User: What surface does this antibody Fv cover on its target, the DUF3562 domain-containing protein from Paraherbaspirillum soli?

Target sequence: MLNKALYTDSQDHLRHLHYIKLLAEELKRPVQEITPVYEEILMLLKEQAQIHDYLAIFVSRRVRLTFHKISQARSAGQDWRQLI

Starting Fv: VH: EVKLHQSGAELVNPGASVKISCKAPGYNFIDDEMEWVKQRPGHGLEWIGEIYLKDGDTNYNEKFKDKATFTADTSSNTAYMQLSSLTSDDSAVYYCAKLLFLYWGQGTTVTVSS VL: DIELTQSPSSMYASLGERVTITCKASQDVYIALNWFQQKPGKSPKTLIYHATNLKDGVPSRFSGSGSGQDYSLIISSLEFEDMGIYYCLQVFKDPVTFGGGTKLELK

Computed backbone of the complex, before any changes:
């Protein structure tokens, strides 16, 4: 289900999807695992952004850090929402 | 316009530590990260790492993980970088930057004597 | 680490000349590339972010282009105040890396 409040328009959604796919390849994780983390971080950062074209890079860098922390924790049940 | 103000120049002895500050104004653009960069004359620029101001998360360049330690005081919107076990190789100008290098601090010159 | 190779390392140019500086990445950086200027004894001043976006307050004679591994900074008509060293940097992948710089001098 698309979160219309999160994306400004369909082109904005496609731009972010492109970065989600790049992250999935880089981190060797399925898009389905990357997407919820990406979208939560985007939601947290979106209202402060005045440079929307640059926003996806900010979000992507934070997603990368979050998954690094998940790998380091190695604990079952660690909620990634506490790591973002 | 984001203006970053760094602490002043430091003259320090080998083996000592130094702590550099970088204060951002009270703006809350995308204020989650602060970047740190080293520039030596003739050696170009090197990324030291970053700190996320809201929760204190850090991300270090592997080359600097045993040299630099980042902290932050979110109430004053100030990031700190401590450099330990100083040698002549640490003599450099150190910059902070924000919004993924859209804005740069004025630089802090560290000189390790003798 | 992603290496950024700038060309030329230095150059002389005349006032009013079109200047092109290139940055070649060792792998695709997906337009996550910035350009900044640094004058002697001064802090960096960002010109272009995300390969093509002109930072507010930067003169319109500056522009950026490129994709993949190949990026360019263009000054359409060189002015005296444009002398200095120009750097590219990539923010696509850690560690963040910088080009070696291009020194631009008045002919």
């Amino acid at each position: 289900m698309l979160n219309k409040a999160l994306y400004t328009d369909s082109q904005d959604h496609l731009r972010h999807l492109h970065y989600i796919k790049l992250l999935a390849e880089e981190l060797k994780r399925p898009v389905q695992e990357i997407t919820p983390v990406y979208e939560e971080i985007l939601m947290l950062l979106k209202e402060q952004a005045q440079i929307h074209d640059y926003l996806a890079i900010f979000v992507s860098r934070r997603v990368r850090l979050t998954f690094h922390k998940i790998s380091q924790a190695r604990s079952a049940g660690q909620d990634w929402r506490q790591l973002i | 316009e984001v203006k970053l103000h760094q602490s002043g120049a430091e003259l320090v002895n080998p083996g000592a530590s130094v702590k550099i500050s970088c204060k951002a104004p009270g703006y809350n653009f995308i204020d989650d990260e602060m970047e740190w960069v080293k520039q030596r004359p003739g050696h170009g620029l090197e990324w030291i790492g970053e700190i996320y101001l809201k929760d204190g998360d850090t991300n270090y360049n592997e080359k600097f993980k045993d040299k630099a330690t980042f902290t932050a005081d979110t109430s004053s919107n100030t990031a700190y970088m401590q450099l330990s076990s100083l040698t002549s190789d640490d003599s450099a100008v150190y910059y902070c930057a924000k919004l993924l290098f859209l804005y740069w601090g004025q630089g802090t010159t560290v000189t390790v004597s003798s | 680490d992603i290496e950024l190779t700038q060309s030329p390392s230095s150059m002389y140019a005349s006032l009013g000349e079109r200047v092109t500086i290139t940055c070649k990445a060792s792998q695709d950086v997906y337009i996550a590339l910035n350009w900044f200027q640094q004058k002697p004894g001064k802090s960096p001043k960002t010109l272009i972010y995300h390969a093509t976006n002109l930072k507010d307050g930067v003169p319109s004679r500056f522009s950026g282009s490129g994709s993949g591994q190949d990026y360019s900074l263009i000054i359409s008509s060189l002015e005296f105040e444009d002398m200095g060293i120009y750097y590219c940097l990539q923010v696509f992948k850690d560690p963040v890396t910088f080009g070696g710089g291009t020194k631009l001098e008045l002919k």

Model: It covers a mostly helical face, where target Tyr54, Ile57 and Phe58 form a hydrophobic patch beside the basic Arg61, Arg62, Arg64 and Lys69. All structures and binding effects here come from computation, not experiment. Binder residues carry H: or L: for the heavy or light chain, numbered sequentially along each, and unprefixed residues are the target's. Each mutant is built on, and compared with, the incumbent, the best design so far.

User: What does H:L102Q do in CDR-H3?

Model: Predicted affinity stays about level, so the starting design remains the incumbent. Glutamine lies against Tyr54 as leucine does, suggesting that this contact tolerates a polar side chain.

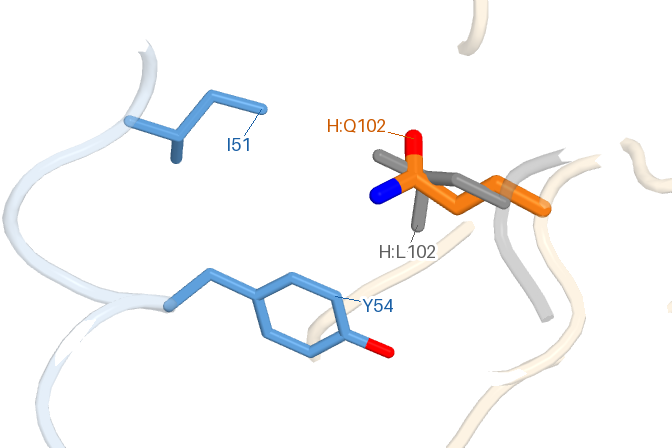
H:L102Q beside Ile51 and Tyr54, with the old side chain gray, the new one orange and target residues blue. Only one of the repeated predictions is pictured each time, with dashes for its possible hydrogen bonds; a bond that most other predictions lack is treated as absent in the text.

User: And H:Y52R, in CDR-H2?

Model: The modelled interaction gets weaker. Tyrosine rests on Leu65, whereas arginine brings positive charge close to Arg62 and Lys69. The pose shifts, and Arg62 trades its salt bridge with H:Asp32 for one with H:Glu33. Repulsion and lost packing probably both contribute.

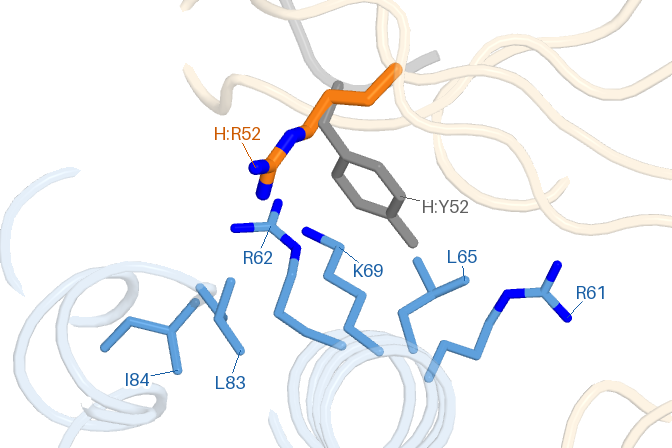
H:Y52R with Arg61, Arg62, Leu65 and Lys69.

User: How does L:N53D fare in CDR-L2?

Model: Predicted affinity hardly moves, and the incumbent stays. Asparagine only grazes the target's Asp53. Aspartate puts a like charge nearby, yet this marginal contact seems to tolerate it.

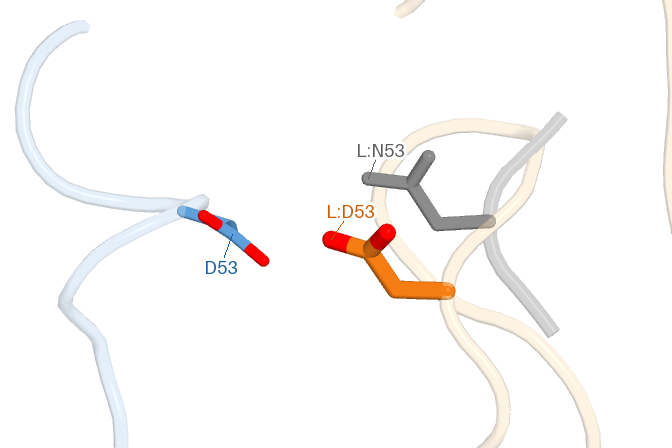
L:N53D next to target Asp53.

User: What about H:E33Y in CDR-H1?

Model: Predicted affinity falls. Glutamate lies against Phe58, while tyrosine contacts Leu65 instead. H:Glu35 gains a salt bridge to Arg61, but H:Asp32 loses its bridge to Arg62, so the ring may disturb the neighbouring charge pairs.

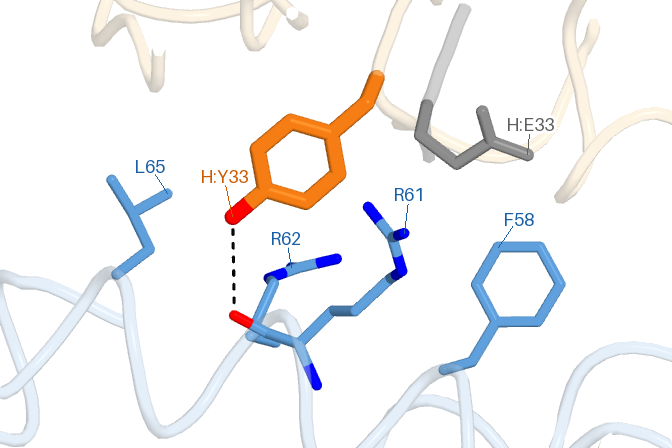
H:E33Y among Phe58, Arg61, Arg62 and Leu65.

User: What happens with L:Y49D, in the framework?

Model: It weakens the modelled interaction. Tyrosine covers both Ile51 and Tyr54, but aspartate reaches only Tyr54, and the backbone hydrogen bond from H:Leu100 to Tyr54 disappears. A short, charged group is probably a poor cover for this hydrophobic surface.

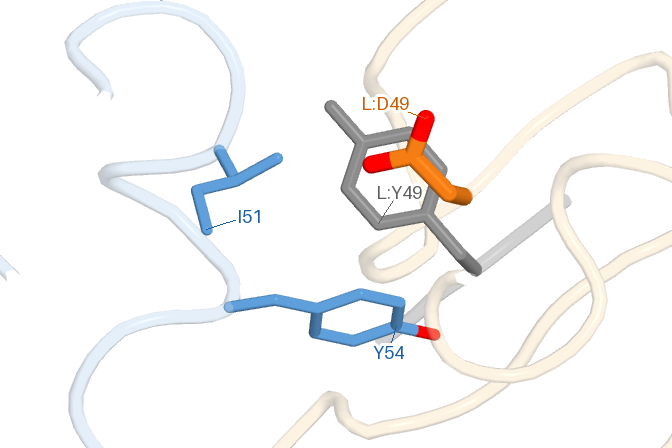
L:Y49D with Ile51 and Tyr54.

User: And L:A32K in CDR-L1?

Model: Predicted affinity falls sharply. Alanine just brushes Ile57, and with lysine the complex cannot be placed reliably. There are no new contacts to interpret, though a long, charged side chain may simply not fit here.

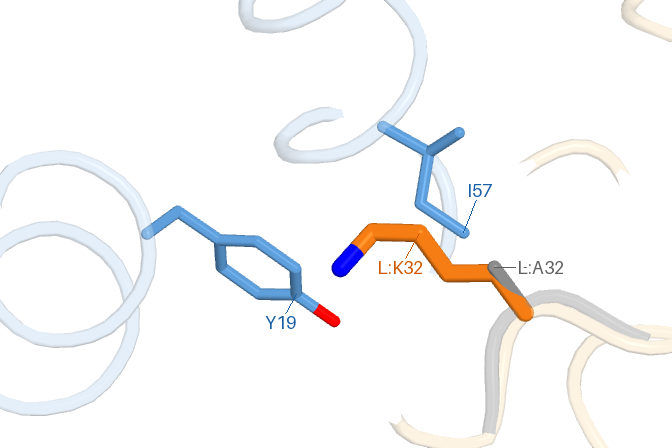
L:A32K laid onto the earlier design's pose, with Tyr19 and Ile57.

User: What does H:D57A do in CDR-H2?

Model: The modelled interaction is about as strong as before, leaving the incumbent in place. Aspartate touches Leu65 and forms a salt bridge with Lys69, while alanine scarcely reaches either. That bridge seems dispensable, as solvent-exposed ones often are.

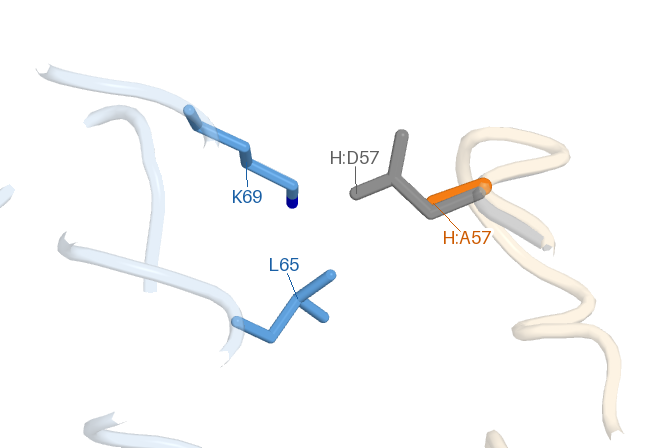
H:D57A near Leu65 and Lys69, with the old binder laid onto the new pose.

User: How about L:F92A in CDR-L3?

Model: Predicted affinity is essentially unchanged, and the mutation is not kept. This position hydrogen-bonds to Arg64 through its backbone, which alanine does too. L:Asp94 also gains a salt bridge to Arg64, possibly offsetting any cost of removing the ring.

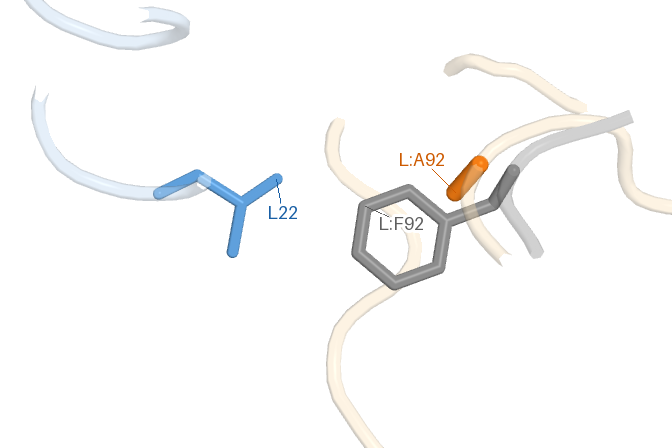
L:F92A beside Leu22.

User: And H:T58M, in CDR-H2?

Model: It makes no clear difference to predicted affinity, so the incumbent holds. Threonine has no consistent contact with the target, and the longer methionine only skims Leu65, apparently too lightly to matter.

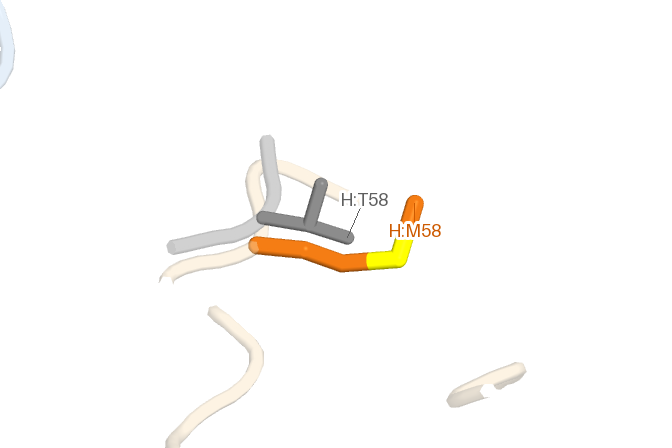
H:T58M, with no target residue close enough to be drawn.

User: What comes of H:D31L in CDR-H1?

Model: Predicted affinity rises, and this mutant becomes the incumbent. Aspartate makes no lasting contact, whereas leucine settles against Leu45, Gln48, Ile51 and Phe58. L:Tyr49 lets go of Ile51, but burying a nonpolar side chain in this largely hydrophobic cluster probably more than compensates.

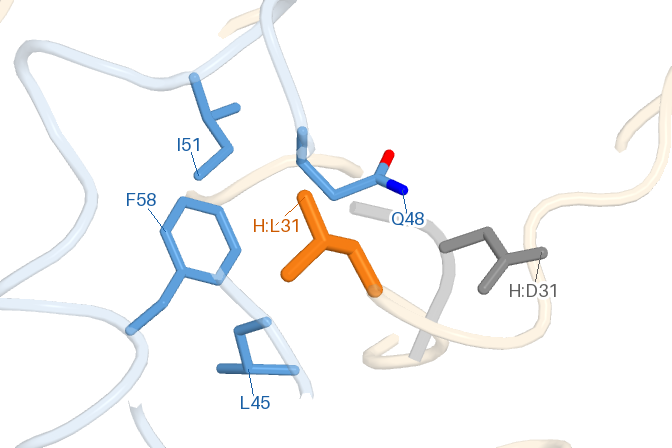
H:D31L with Leu45, Gln48, Ile51 and Phe58.

User: What does H:L102Q do on this background?

Model: The modelled interaction gets stronger, making the double mutant the incumbent. Leucine lies against Tyr54, while glutamine only brushes Gln50 and Tyr54. H:Leu100 loses its packing and hydrogen bond with Tyr54, and H:Leu31 leaves Leu45, so the contacts don't explain the gain. The same mutation is neutral in the starting design, which suggests that its effect depends on H:Leu31.

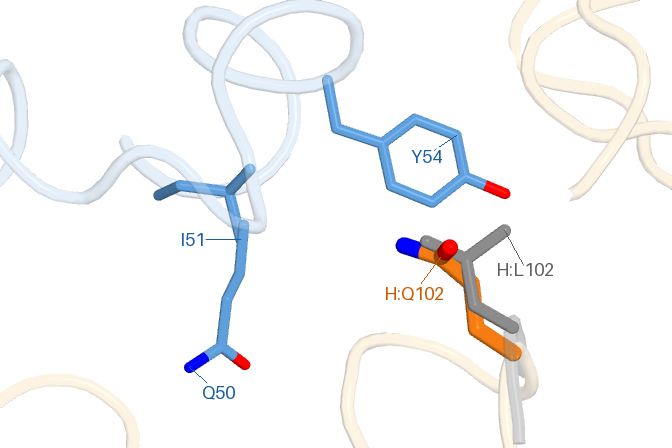
H:L102Q with Gln50, Ile51 and Tyr54.

User: How does H:E33D fare?

Model: Predicted affinity falls. In the incumbent, glutamate both touches Phe58 and forms a salt bridge with Arg62, and the shorter aspartate keeps only the Phe58 contact. Arg62 also loses its bonds to H:Asp32 and the H:Ile30 backbone, so the cost may come from rearranging CDR-H1 as a whole.

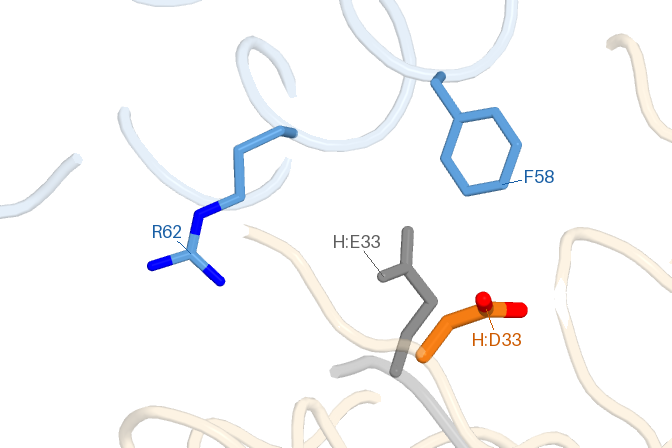
H:E33D with Phe58 and Arg62.

User: What about H:L99D in CDR-H3?

Model: The modelled interaction gets much weaker. Leucine sits against Gln50 and Phe58, while aspartate hardly reaches Phe58, and H:Leu31 comes away from Ile51. The likely cause is that a carboxylate gives up nonpolar packing and is costly to bury.

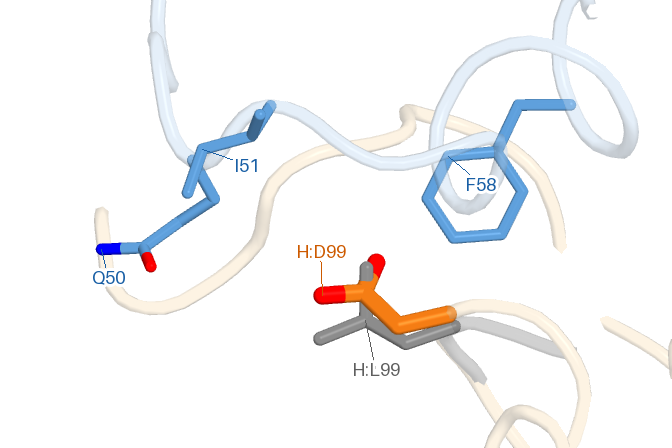
H:L99D with Gln50, Ile51 and Phe58.

User: And L:H50W in CDR-L2?

Model: Predicted affinity falls. Histidine touches Tyr54 and hydrogen-bonds to the backbone of target Asp53. Tryptophan spreads over Tyr54, Ile57 and Phe58 but loses that bond, while L:Asn34 loses its hydrogen bond to Tyr54 and L:Tyr49 its packing there. The bulkier ring appears to displace more useful contacts than it adds.

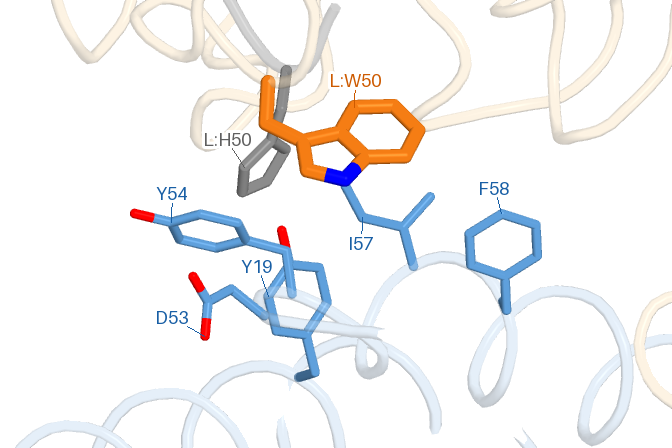
L:H50W with Tyr19, Asp53, Tyr54, Ile57 and Phe58.

User: What happens with H:Y52E?

Model: There is a large fall in predicted affinity. Tyrosine lies across Arg62 and Leu65 in the incumbent. Glutamate forms a salt bridge with Arg62 but abandons Leu65, and both H:Asp32 and H:Ile30 lose their bonds to Arg62. Since arginine also does poorly here, the ring's packing probably matters more than either charge.

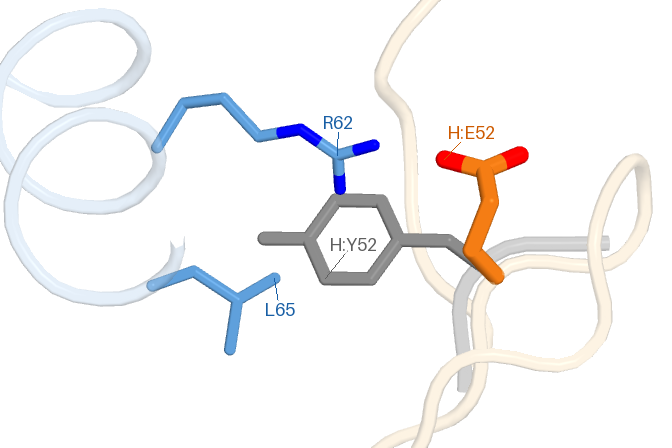
H:Y52E with Arg62 and Leu65.

User: And H:E33R?

Model: Predicted affinity stays about the same, and the incumbent is retained. Arginine gives up glutamate's salt bridge to Arg62 and sits near the like-charged Arg61, but it keeps the Phe58 packing and hydrogen-bonds to that residue's backbone. Negative charge therefore seems optional here. Unlike tyrosine and aspartate, arginine spares the bridge from H:Asp32 to Arg62, which may explain the difference.

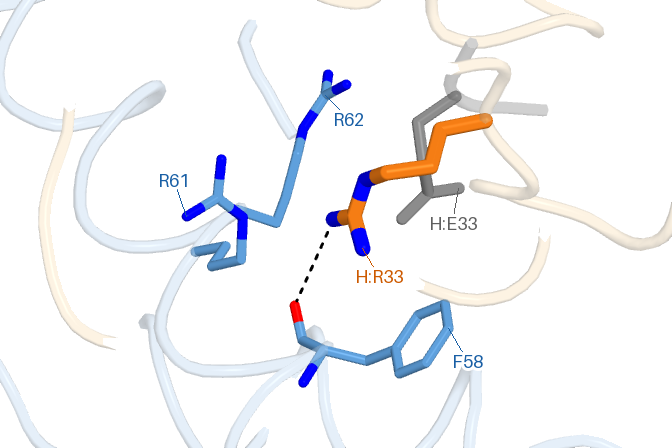
H:E33R with Phe58, Arg61 and Arg62.

User: Which design is best overall?

Model: It is H:D31L/H:L102Q. Its predicted affinity is far above that of the starting design, although confidence in the modelled interface is only moderate.

Final Fv: VH: EVKLHQSGAELVNPGASVKISCKAPGYNFILDEMEWVKQRPGHGLEWIGEIYLKDGDTNYNEKFKDKATFTADTSSNTAYMQLSSLTSDDSAVYYCAKLLFQYWGQGTTVTVSS VL: DIELTQSPSSMYASLGERVTITCKASQDVYIALNWFQQKPGKSPKTLIYHATNLKDGVPSRFSGSGSGQDYSLIISSLEFEDMGIYYCLQVFKDPVTFGGGTKLELK

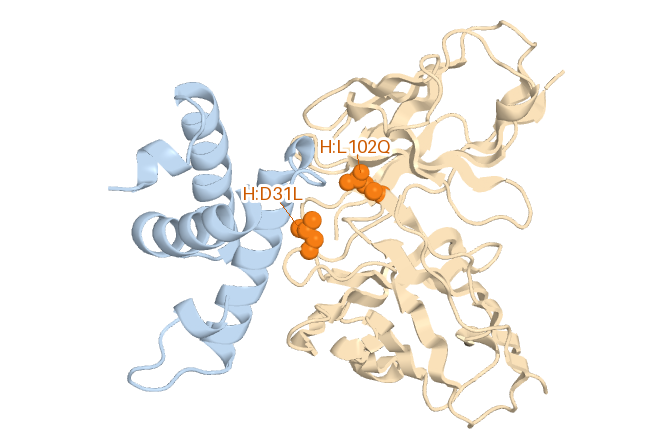
The whole final complex, with the target pale blue, the binder pale orange and side chains that differ from the start as orange spheres.

User: What does this target want from a binder?

Model: The predictions favor nonpolar side chains around Ile51 and Phe58, with leucine at H:31 and H:99 and H:Leu100 alongside. Glutamine is preferred at H:102 once H:Leu31 is present, for reasons that remain unclear. Around Tyr54, they favor the ring of L:Tyr49 and the hydrogen bonds of L:His50 and L:Asn34, with a small residue at L:32 next to Ile57.

On the basic side, they favor tyrosine at H:52, across Arg62 and Leu65, and an intact salt bridge from H:Asp32 to Arg62. Every mutant seen to lose that bridge has lower predicted affinity, although H:Asp32 itself is never mutated. H:Glu50 and L:Asp94 pair with Arg61 and are likewise untested. H:33 accepts a long, flexible glutamate or arginine, while H:57, H:58, L:53 and L:92 tolerate the changes tried.

The predictions argue against charge at H:52, H:99, L:32 or L:49, tyrosine or aspartate at H:33, and extra bulk at L:50. A new salt bridge or broader contact is not expected to help if it breaks up the interactions around it.